# Substitutions in a minibinder against a bacterial PD(D/E)XK endonuclease domain

The surface covered by the binder lay mainly on the strands and loops of a bacterial PD(D/E)XK endonuclease domain-containing protein. It comprised a nonpolar patch of prolines and a tryptophan, with polar and basic residues on either side. All structures and binding outcomes described here were computed, and none was measured.

Target sequence: MKLDGQIVGNAGLYFTCYQLSLLGWNVMPTARNARGIDVVAYSGDGKKYIGVQVKALSKRAPVPLGKTLDKVMGDFWVIVNKVSIDPTAFILTPDKVRQLAHRGEKEGRVSFWLQPNAYDVDEFRGAWSRIGRGDSGS

Starting sequence of the 91-residue binder: MSREQRELRRAARRLLRAVREVAEEQGADEVEDVLDDLEELEAEARGAGAGRREIRFLERAARAFFSDFPGVEEAFRRESRRFLRAIRRLR

This is the structural model for those sequences.
């Protein structure tokens, strides 16, 4: 059964929030009509805040990044694919996304895509520990 | 309708479906223009006869699409190559 794209987005967001909560973060999803940071999380002692962008997909598929990389932001960048059947997360940083983005160019036109063969690798797969814990004072 | 024309229609539909699914999931301002133009291209492929002028027009339209939206051909490589190959087989 195919889920609506907004629901896929919600599921990926909630999956990310669940995982961050298990790491001890206080988790605050942002307004749903905002672009950019999807989750703000802060540590138990209140001294550390992180911003996370979340991209949710029902399948293993490319992620469009737009005509520039300026919207790639935050402290962490999370892709959750296969959201409705076997949710699999890939934890990157904005710097790594910018590094791995495939740049298409023809006749002065430019677009950027993050392709599955760049993000669906062991380094990022399930790598929630890269975000650290919210309850350790890190 | 020939086997080659049926394959052209299937290849165009597969490319459109693949792109549409990503667009719907990503909240798709960045791909909305891609979808609009690709929906037109799919409709042209569906309506194309086997005549040489019609196939040349379709080939130019497909190449213009990939030129207008660089990166789509590589991002959806299998679907794009299948579609372009199907056009060439009718050329």
């Amino acid at each position: 059964m195919k889920l609506d794209g907004q629901i896929v987005g919600n599921a990926g967001l909630y999956f990310t929030c669940y995982q961050l909560s298990l790491l001890g973060w206080n988790v605050m999803p942002t307004a749903r009509n905002a672009r950019g940071i999807d989750v703000v999380a802060y540590s138990g002692d209140g001294k550390k805040y992180i911003g996370v962008q979340v991209k949710a997909l029902s399948k293993r598929a490319p992620v469009p990044l737009g005509k520039t990389l300026d919207k790639v932001m935050g402290d962490f960048w999370v892709i959750v694919n296969k959201v409705s059947i076997d949710p699999t997360a890939f934890i990157l940083t904005p710097d790594k996304v910018r590094q791995l983005a495939h740049r298409g160019e023809k006749e002065g036109r430019v677009s950027f895509w993050l392709q599955p063969n760049a993000y669906d690798v062991d380094e990022f797969r399930g790598a929630w520990s890269r975000i650290g814990r919210g309850d350790s004072g890190s | 309708m020939s086997r080659e024309q049926r394959e052209l229609r299937r290849a165009a539909r597969r490319l459109l479906r693949a792109v549409r699914e990503v667009a719907e999931e990503q909240g798709a301002d960045e791909v909305e223009d891609v979808l609009d133009d690709l929906e037109e291209l799919e409709a042209e492929a569906r309506g194309a006869g086997a005549g040489r002028r019609e196939i040349r027009f379709l080939e130019r339209a497909a190449r213009a699409f990939f030129s207008d939206f660089p990166g789509v051909e590589e991002a959806f490589r299998r679907e794009s190559r299948r579609f372009l190959r199907a056009i060439r087989r009718l050329r």

The binder's first helix lay along target residues Ala56 to Lys59. Its second and fourth helices met the patch formed by the target's Pro62, Pro64 and Trp113, and the loop before the fourth helix crossed target residues Gly104 to Ser111. Each design was made from, and compared with, the best design so far, termed the parent.

## Val22→Met and Pro70→Arg

Bearing Val22→Met and Pro70→Arg, the binder was predicted to bind much less strongly. In the parent, Val22 of the first helix rested on the target's Pro64, while loop residue Pro70 lay against the target's Gly104, Glu105, Arg109 and Val110 and formed a backbone hydrogen bond to Ser111. The variant could not be placed reliably. Either longer side chain may have fitted poorly, and both were discarded.

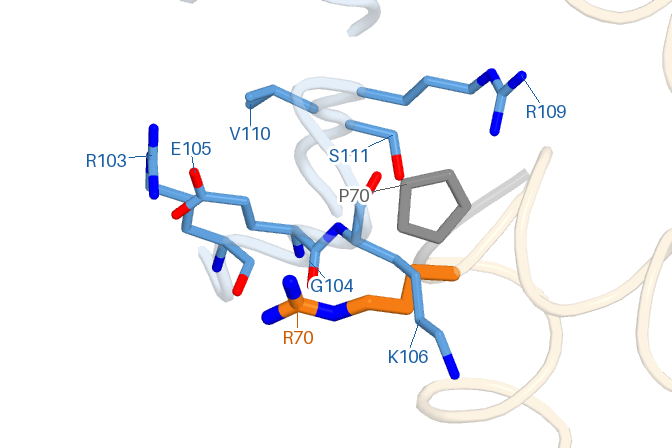
Pro70→Arg near target Gly104, Glu105 and Arg109, with the variant laid onto the parent's pose (old side chain gray, new orange, target blue). In every panel, a dashed line is a polar contact in that particular model; the text goes by what most predictions agree on, which may be fewer bonds.

## Ala75→Pro

Predicted binding after Ala75→Pro was worse than that of the parent. Ala75, in the fourth helix, had fitted against the target's Pro62 and Trp113, whereas the variant had no dependable binding geometry. Proline lacks an amide hydrogen and may have distorted the helix where it met the patch. Alanine was retained.

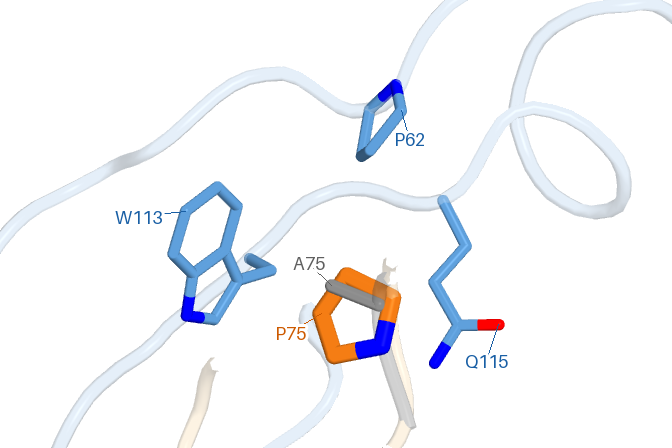
Ala75→Pro with target Pro62, Trp113 and Gln115.

## Glu74→Val

The modelled effect of Glu74→Val left target engagement comparable to the parent's. Both side chains leaned on the target's His102 from the fourth helix. New backbone hydrogen bonds, from Val74 to the target's Gln115 and from binder Gly71 to the target's Ser111, brought no evident benefit. The carboxylate seemed dispensable, but the substitution was not adopted.

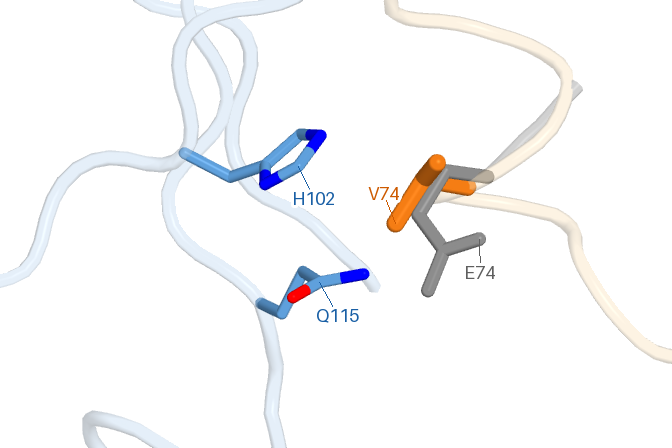
Glu74→Val with target His102 and Gln115.

## Val31→Leu

Given Val31→Leu, computed binding rose. Leucine kept valine's contacts from the second helix to the target's Pro64 and Trp113, and binder Pro70 additionally reached the target's Lys106. The longer nonpolar side chain probably filled the space beside the two rings more completely. This design became the parent.

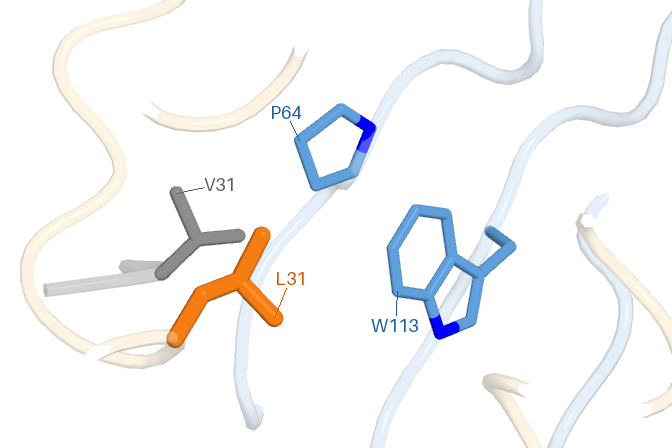
Val31→Leu with target Pro64 and Trp113.

## Phe66→Lys

Carrying Phe66→Lys, the design was expected to be a weaker binder than the parent. Phe66, in the third helix, had made no persistent contact with the target, and lysine only grazed the target's Lys106. The contacts explained little, although charge repulsion or poorer packing within the binder was possible. Phenylalanine was kept.

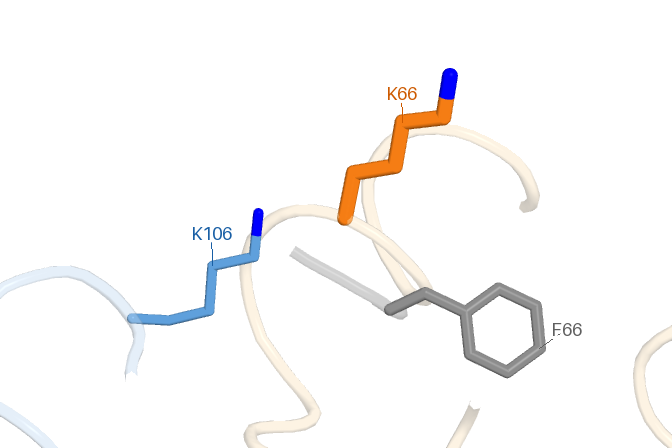
Phe66→Lys near target Lys106, with the parent laid onto the variant's pose.

## Leu31→Glu

With Leu31→Glu, the binder was predicted to hold the target far less strongly. Glutamate still touched the target's Pro64 but no longer Trp113, and binder Gln26 parted from the target's Leu57. A carboxylate is costly to remove from water and was presumably ill suited to this nonpolar patch. Leucine remained.

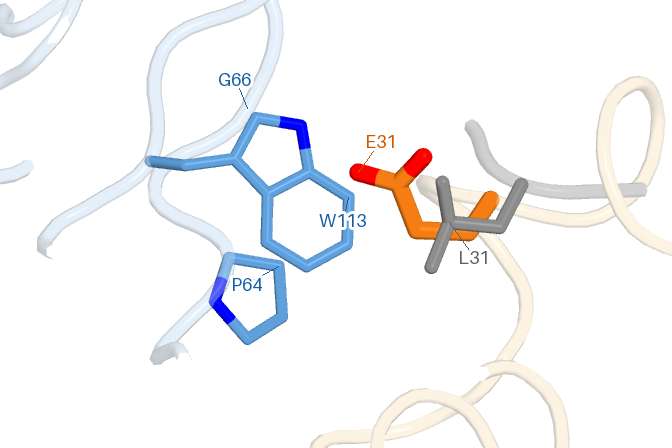
Leu31→Glu with target Pro64, Gly66 and Trp113.

## Glu21→Phe and Phe76→Leu

After Glu21→Phe and Phe76→Leu, modelled binding was much worse than the parent's. Glu21, in the first helix, had formed a hydrogen bond to the target's Ser58 and a salt bridge with Lys59; phenylalanine instead lay on target residues Lys2 to Gly5. Loop residue Phe76 had covered the target's Pro62 and Trp113, whereas leucine merely brushed Lys59. The binder shifted, and its Val22 and Gln26 left the target's Pro64. Two anchors appeared to have been lost together, so neither substitution could be blamed alone, and neither was kept.

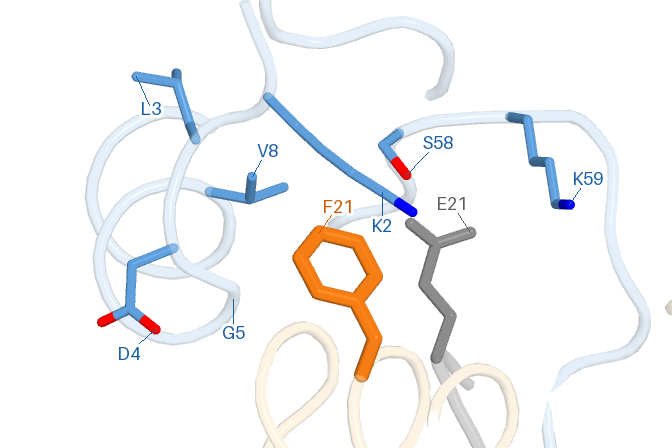
Glu21→Phe with target Lys2 to Gly5, Ser58 and Lys59.

## Glu25→Lys and Gln26→Ile

Together, Glu25→Lys and Gln26→Ile greatly reduced predicted engagement. In the parent's first helix, Glu25 hydrogen-bonded to the side chain and backbone of the target's Ser58, while Gln26 bonded to the backbone of the target's Ala56 and lay on Leu57 and Pro64. No reliable complex emerged for the variant. Neither new side chain can accept a hydrogen bond, which may have undone this polar attachment. The parent stood.

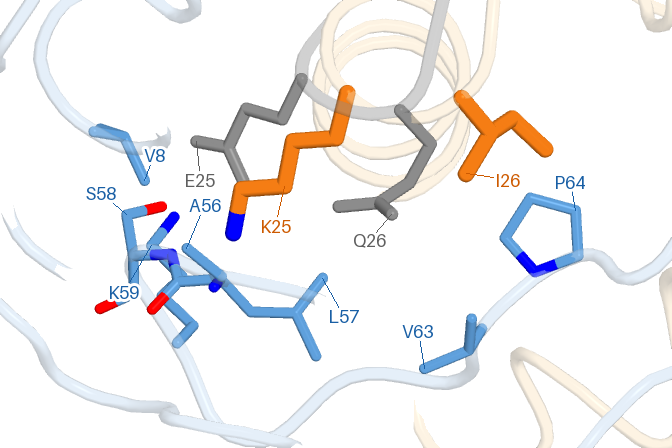
Glu25→Lys and Gln26→Ile near target Ala56 to Lys59 and Pro64, with the variant laid onto the parent's pose.

## Leu31→Ala

Computed binding dropped with Leu31→Ala. Alanine lost the target's Trp113 and scarcely reached Pro64, and binder Gln26 again left the target's Leu57. The penalty was smaller than with glutamate, suggesting that underfilling this site was less harmful than placing a charge in it. Leucine, the largest nonpolar residue tried here, was retained.

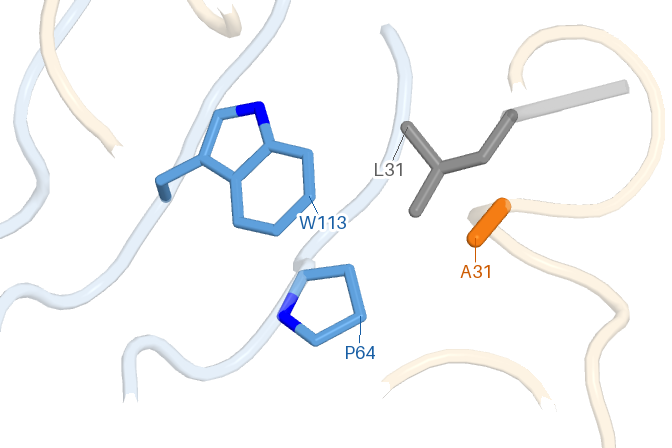
Leu31→Ala with target Pro64 and Trp113.

## Glu25→Lys

Carrying Glu25→Lys alone, the design was expected to be a far weaker binder. Lysine lay against the target's Gly5 and Val8 but made neither of glutamate's hydrogen bonds to Ser58. It probably also suited a surface bearing the target's Lys2 and Lys59 poorly. This substitution thus sufficed for a large loss without Gln26→Ile, and it was discarded.

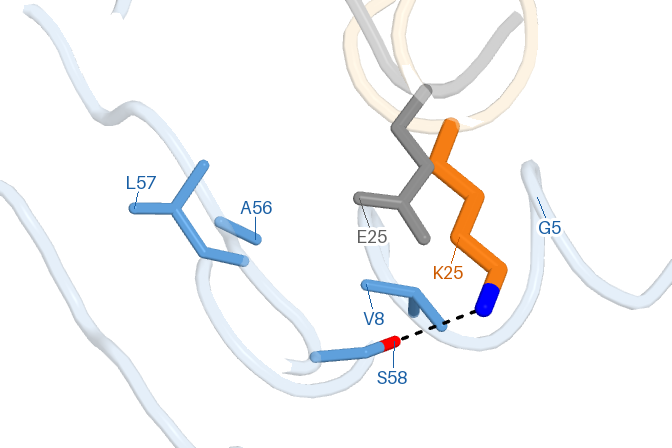
Glu25→Lys with target Gly5, Val8 and Ser58.

## Val22→Tyr

Bearing Val22→Tyr, the binder was predicted to bind much less strongly. Valine had sat on the target's Pro64, whereas the tyrosine variant adopted no convincing position. The aromatic ring was probably too bulky for the space, a reading consistent with the earlier design containing methionine here. Valine stayed.

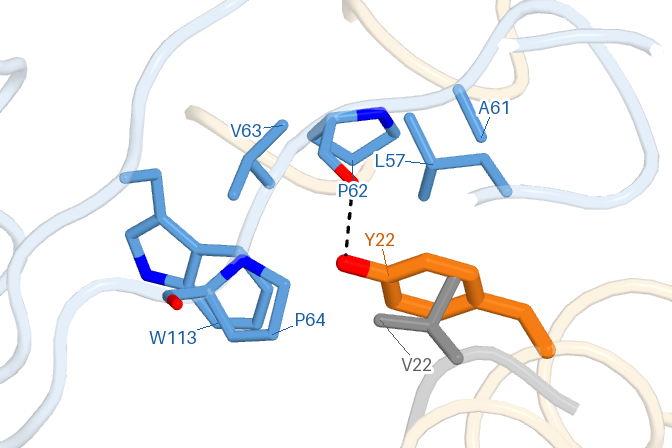
Val22→Tyr with target Leu57, Pro62, Pro64 and Trp113.

## Gly71→Ser

Modelled binding after Gly71→Ser was worse than that of the parent. Glycine, at the start of the fourth helix, had only skimmed the target's Gly104, Ser111 and Trp113, whereas serine hydrogen-bonded to the latter two. These new bonds did not account for the outcome; even a small side chain may have crowded the approach or strained the backbone. Glycine was kept.

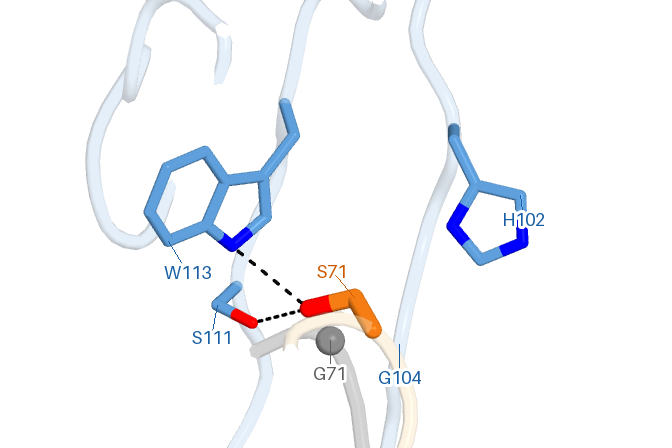
Gly71→Ser with target Gly104, Ser111 and Trp113.

## Glu25→Thr

Glu25→Thr reduced predicted engagement relative to the parent. Threonine touched the target's Gly5 and Val8 and hydrogen-bonded to the backbone of Ala56, but the bonds to Ser58 disappeared, and binder Gln26 left the target's Pro64. A short, neutral hydroxyl side chain apparently compensated in part, since the loss was smaller than with lysine. Glutamate remained.

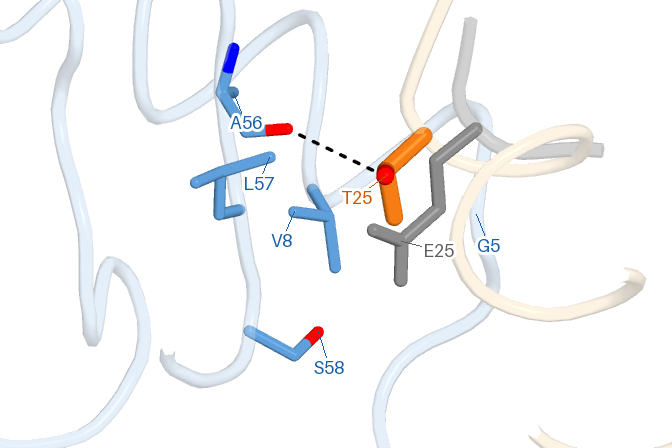
Glu25→Thr with target Gly5, Val8, Ala56 and Ser58.

## Glu25→Met and Gly71→Ser

Given Glu25→Met and Gly71→Ser, computed binding fell steeply, and the binder's placement became uncertain. Methionine resembles glutamate in length but lacks the carboxylate that had engaged the target's Ser58, while serine again replaced the glycine beside the target's Trp113. The loss exceeded that from Gly71→Ser alone, suggesting an added cost from methionine, which was not tested separately. Both were rejected.

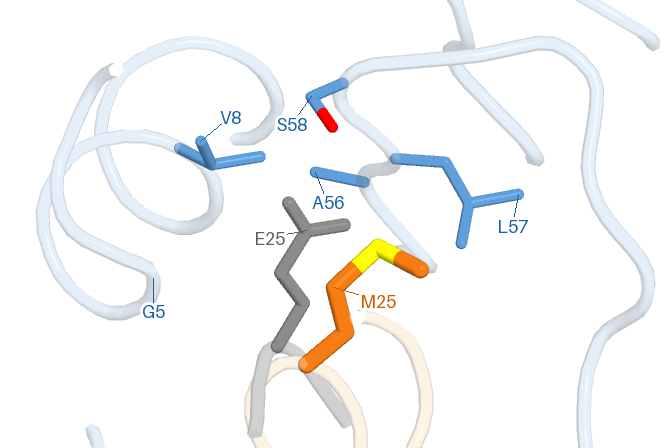
Glu25→Met near target Val8 and Ala56 to Ser58, with the variant laid onto the parent's pose.

## Ala75→Ser and Phe76→Trp

Carrying Ala75→Ser and Phe76→Trp, the design was expected to be a much weaker binder. Both original residues had contacted the target's Pro62 and Trp113; tryptophan still did, but serine kept only Pro62. Binder Pro70 withdrew from the target's Glu105 and Lys106, although binder Asp33 gained a salt bridge with the target's Arg109. Added polarity, added bulk or both may have disturbed the fit. Neither was carried forward.

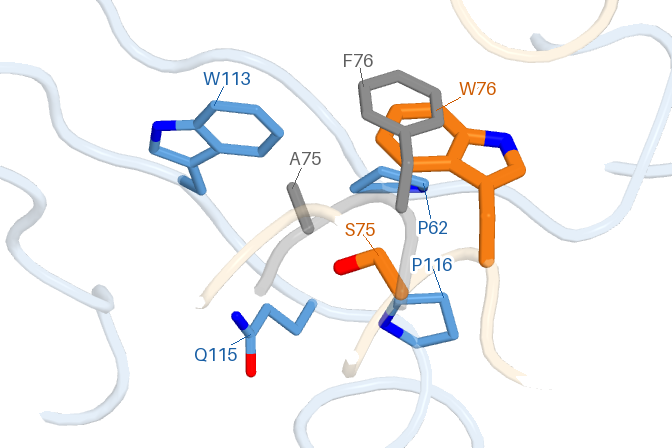
Ala75→Ser and Phe76→Trp with target Pro62, Trp113, Gln115 and Pro116.

## Glu21→Ala

With Glu21→Ala, the binder was predicted to bind less strongly. Alanine made no lasting target contact, forfeiting the hydrogen bond to the target's Ser58 and the salt bridge with Lys59, and binder Glu25 slipped off the target's Val8. This suggested that the acidic side chain helped secure the first helix, and it was retained.

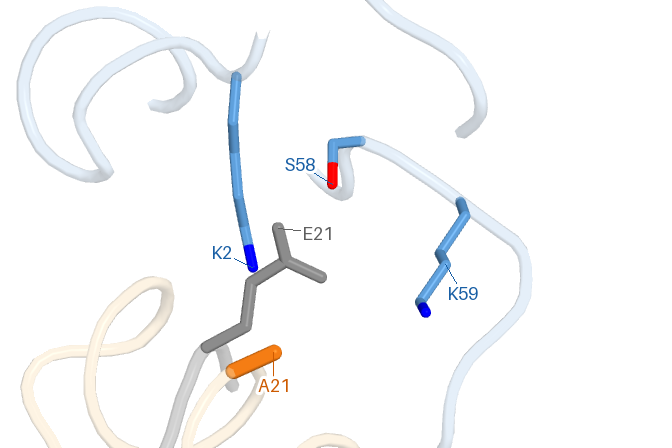
Glu21→Ala with target Lys2, Ser58 and Lys59.

## Glu73→Gly and Glu74→Pro

Modelled binding after Glu73→Gly and Glu74→Pro was better than that of the parent. Position 73 had no stable target contact before or after, and proline rested on the target's His102 as glutamate had, so the contacts left the gain unexplained. The pair may have favored a useful backbone shape early in the fourth helix, but their contributions were not separated. This design became the parent.

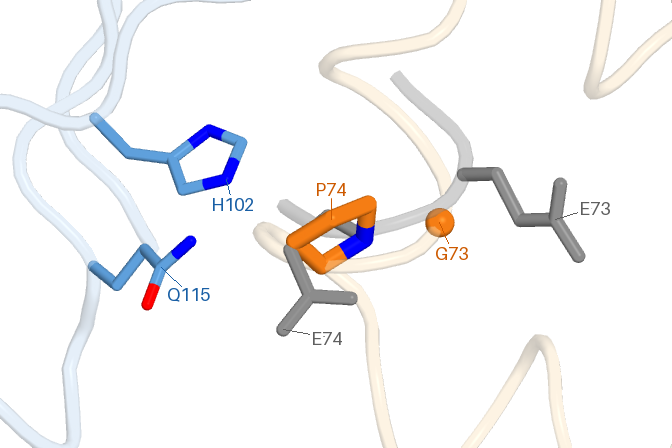
Glu73→Gly and Glu74→Pro with target His102 and Gln115.

## Glu21→Ala and Phe76→His

Glu21→Ala combined with Phe76→His sharply reduced predicted engagement, and no trustworthy complex was obtained. Alanine removed the partner of the target's Ser58 and Lys59, while histidine replaced the phenyl ring on the target's Pro62 and Trp113 with a smaller, more polar one. Glu21→Ala alone had cost less, albeit in the previous parent, so histidine probably added to the loss. Neither was adopted.

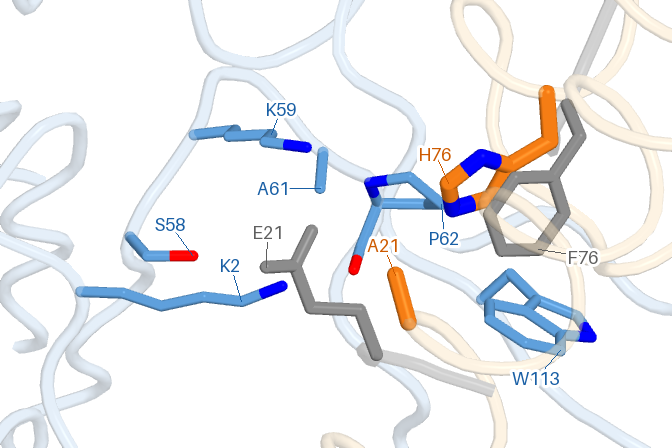
Glu21→Ala and Phe76→His near target Ser58, Lys59, Pro62 and Trp113, with the variant laid onto the parent's pose.

## The resulting design and the preferences of the target

The best design carried Val31→Leu, Glu73→Gly and Glu74→Pro. It was predicted to bind far better than the starting design, with a confidently modelled interface.

Final sequence: MSREQRELRRAARRLLRAVREVAEEQGADELEDVLDDLEELEAEARGAGAGRREIRFLERAARAFFSDFPGVGPAFRRESRRFLRAIRRLR

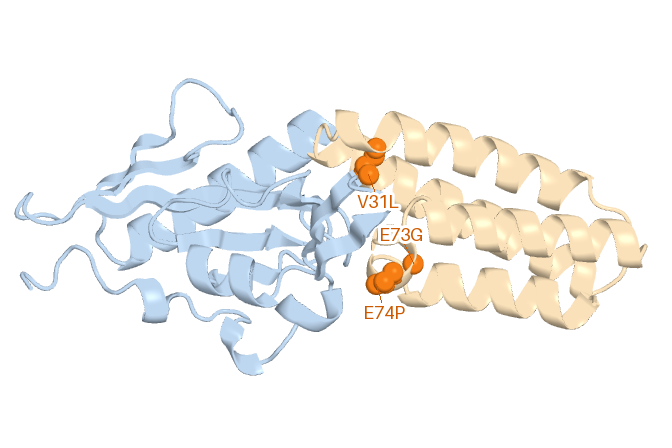
The whole final complex, with the target pale blue, the binder pale orange and side chains differing from the start as orange spheres.

The predictions favored closely fitted nonpolar side chains over the target's Pro62, Pro64 and Trp113. Leucine served best at binder position 31, alongside compact Val22, small Ala75 and aromatic Phe76, although Phe76 was only ever changed in combination.

At the target's Ser58 and Lys59, the models favored the acidic, hydrogen-bonding side chains of binder Glu21 and Glu25, with Gln26 bonding to the backbone of the target's Ala56. Near the target's His102 to Lys106, the preferred binder retained Pro70 and Gly71 and carried Gly73 and Pro74 as a pair.

The predictions disfavored an acidic or very small residue at binder position 31, a bulky ring at 22, proline at 75, serine at 71 and lysine at 66. They also argued against removing either carboxylate at 21 or 25, especially by placing lysine at 25. Overall, they favored a well-filled nonpolar patch and an intact acidic anchor over additional hydrogen bonds elsewhere.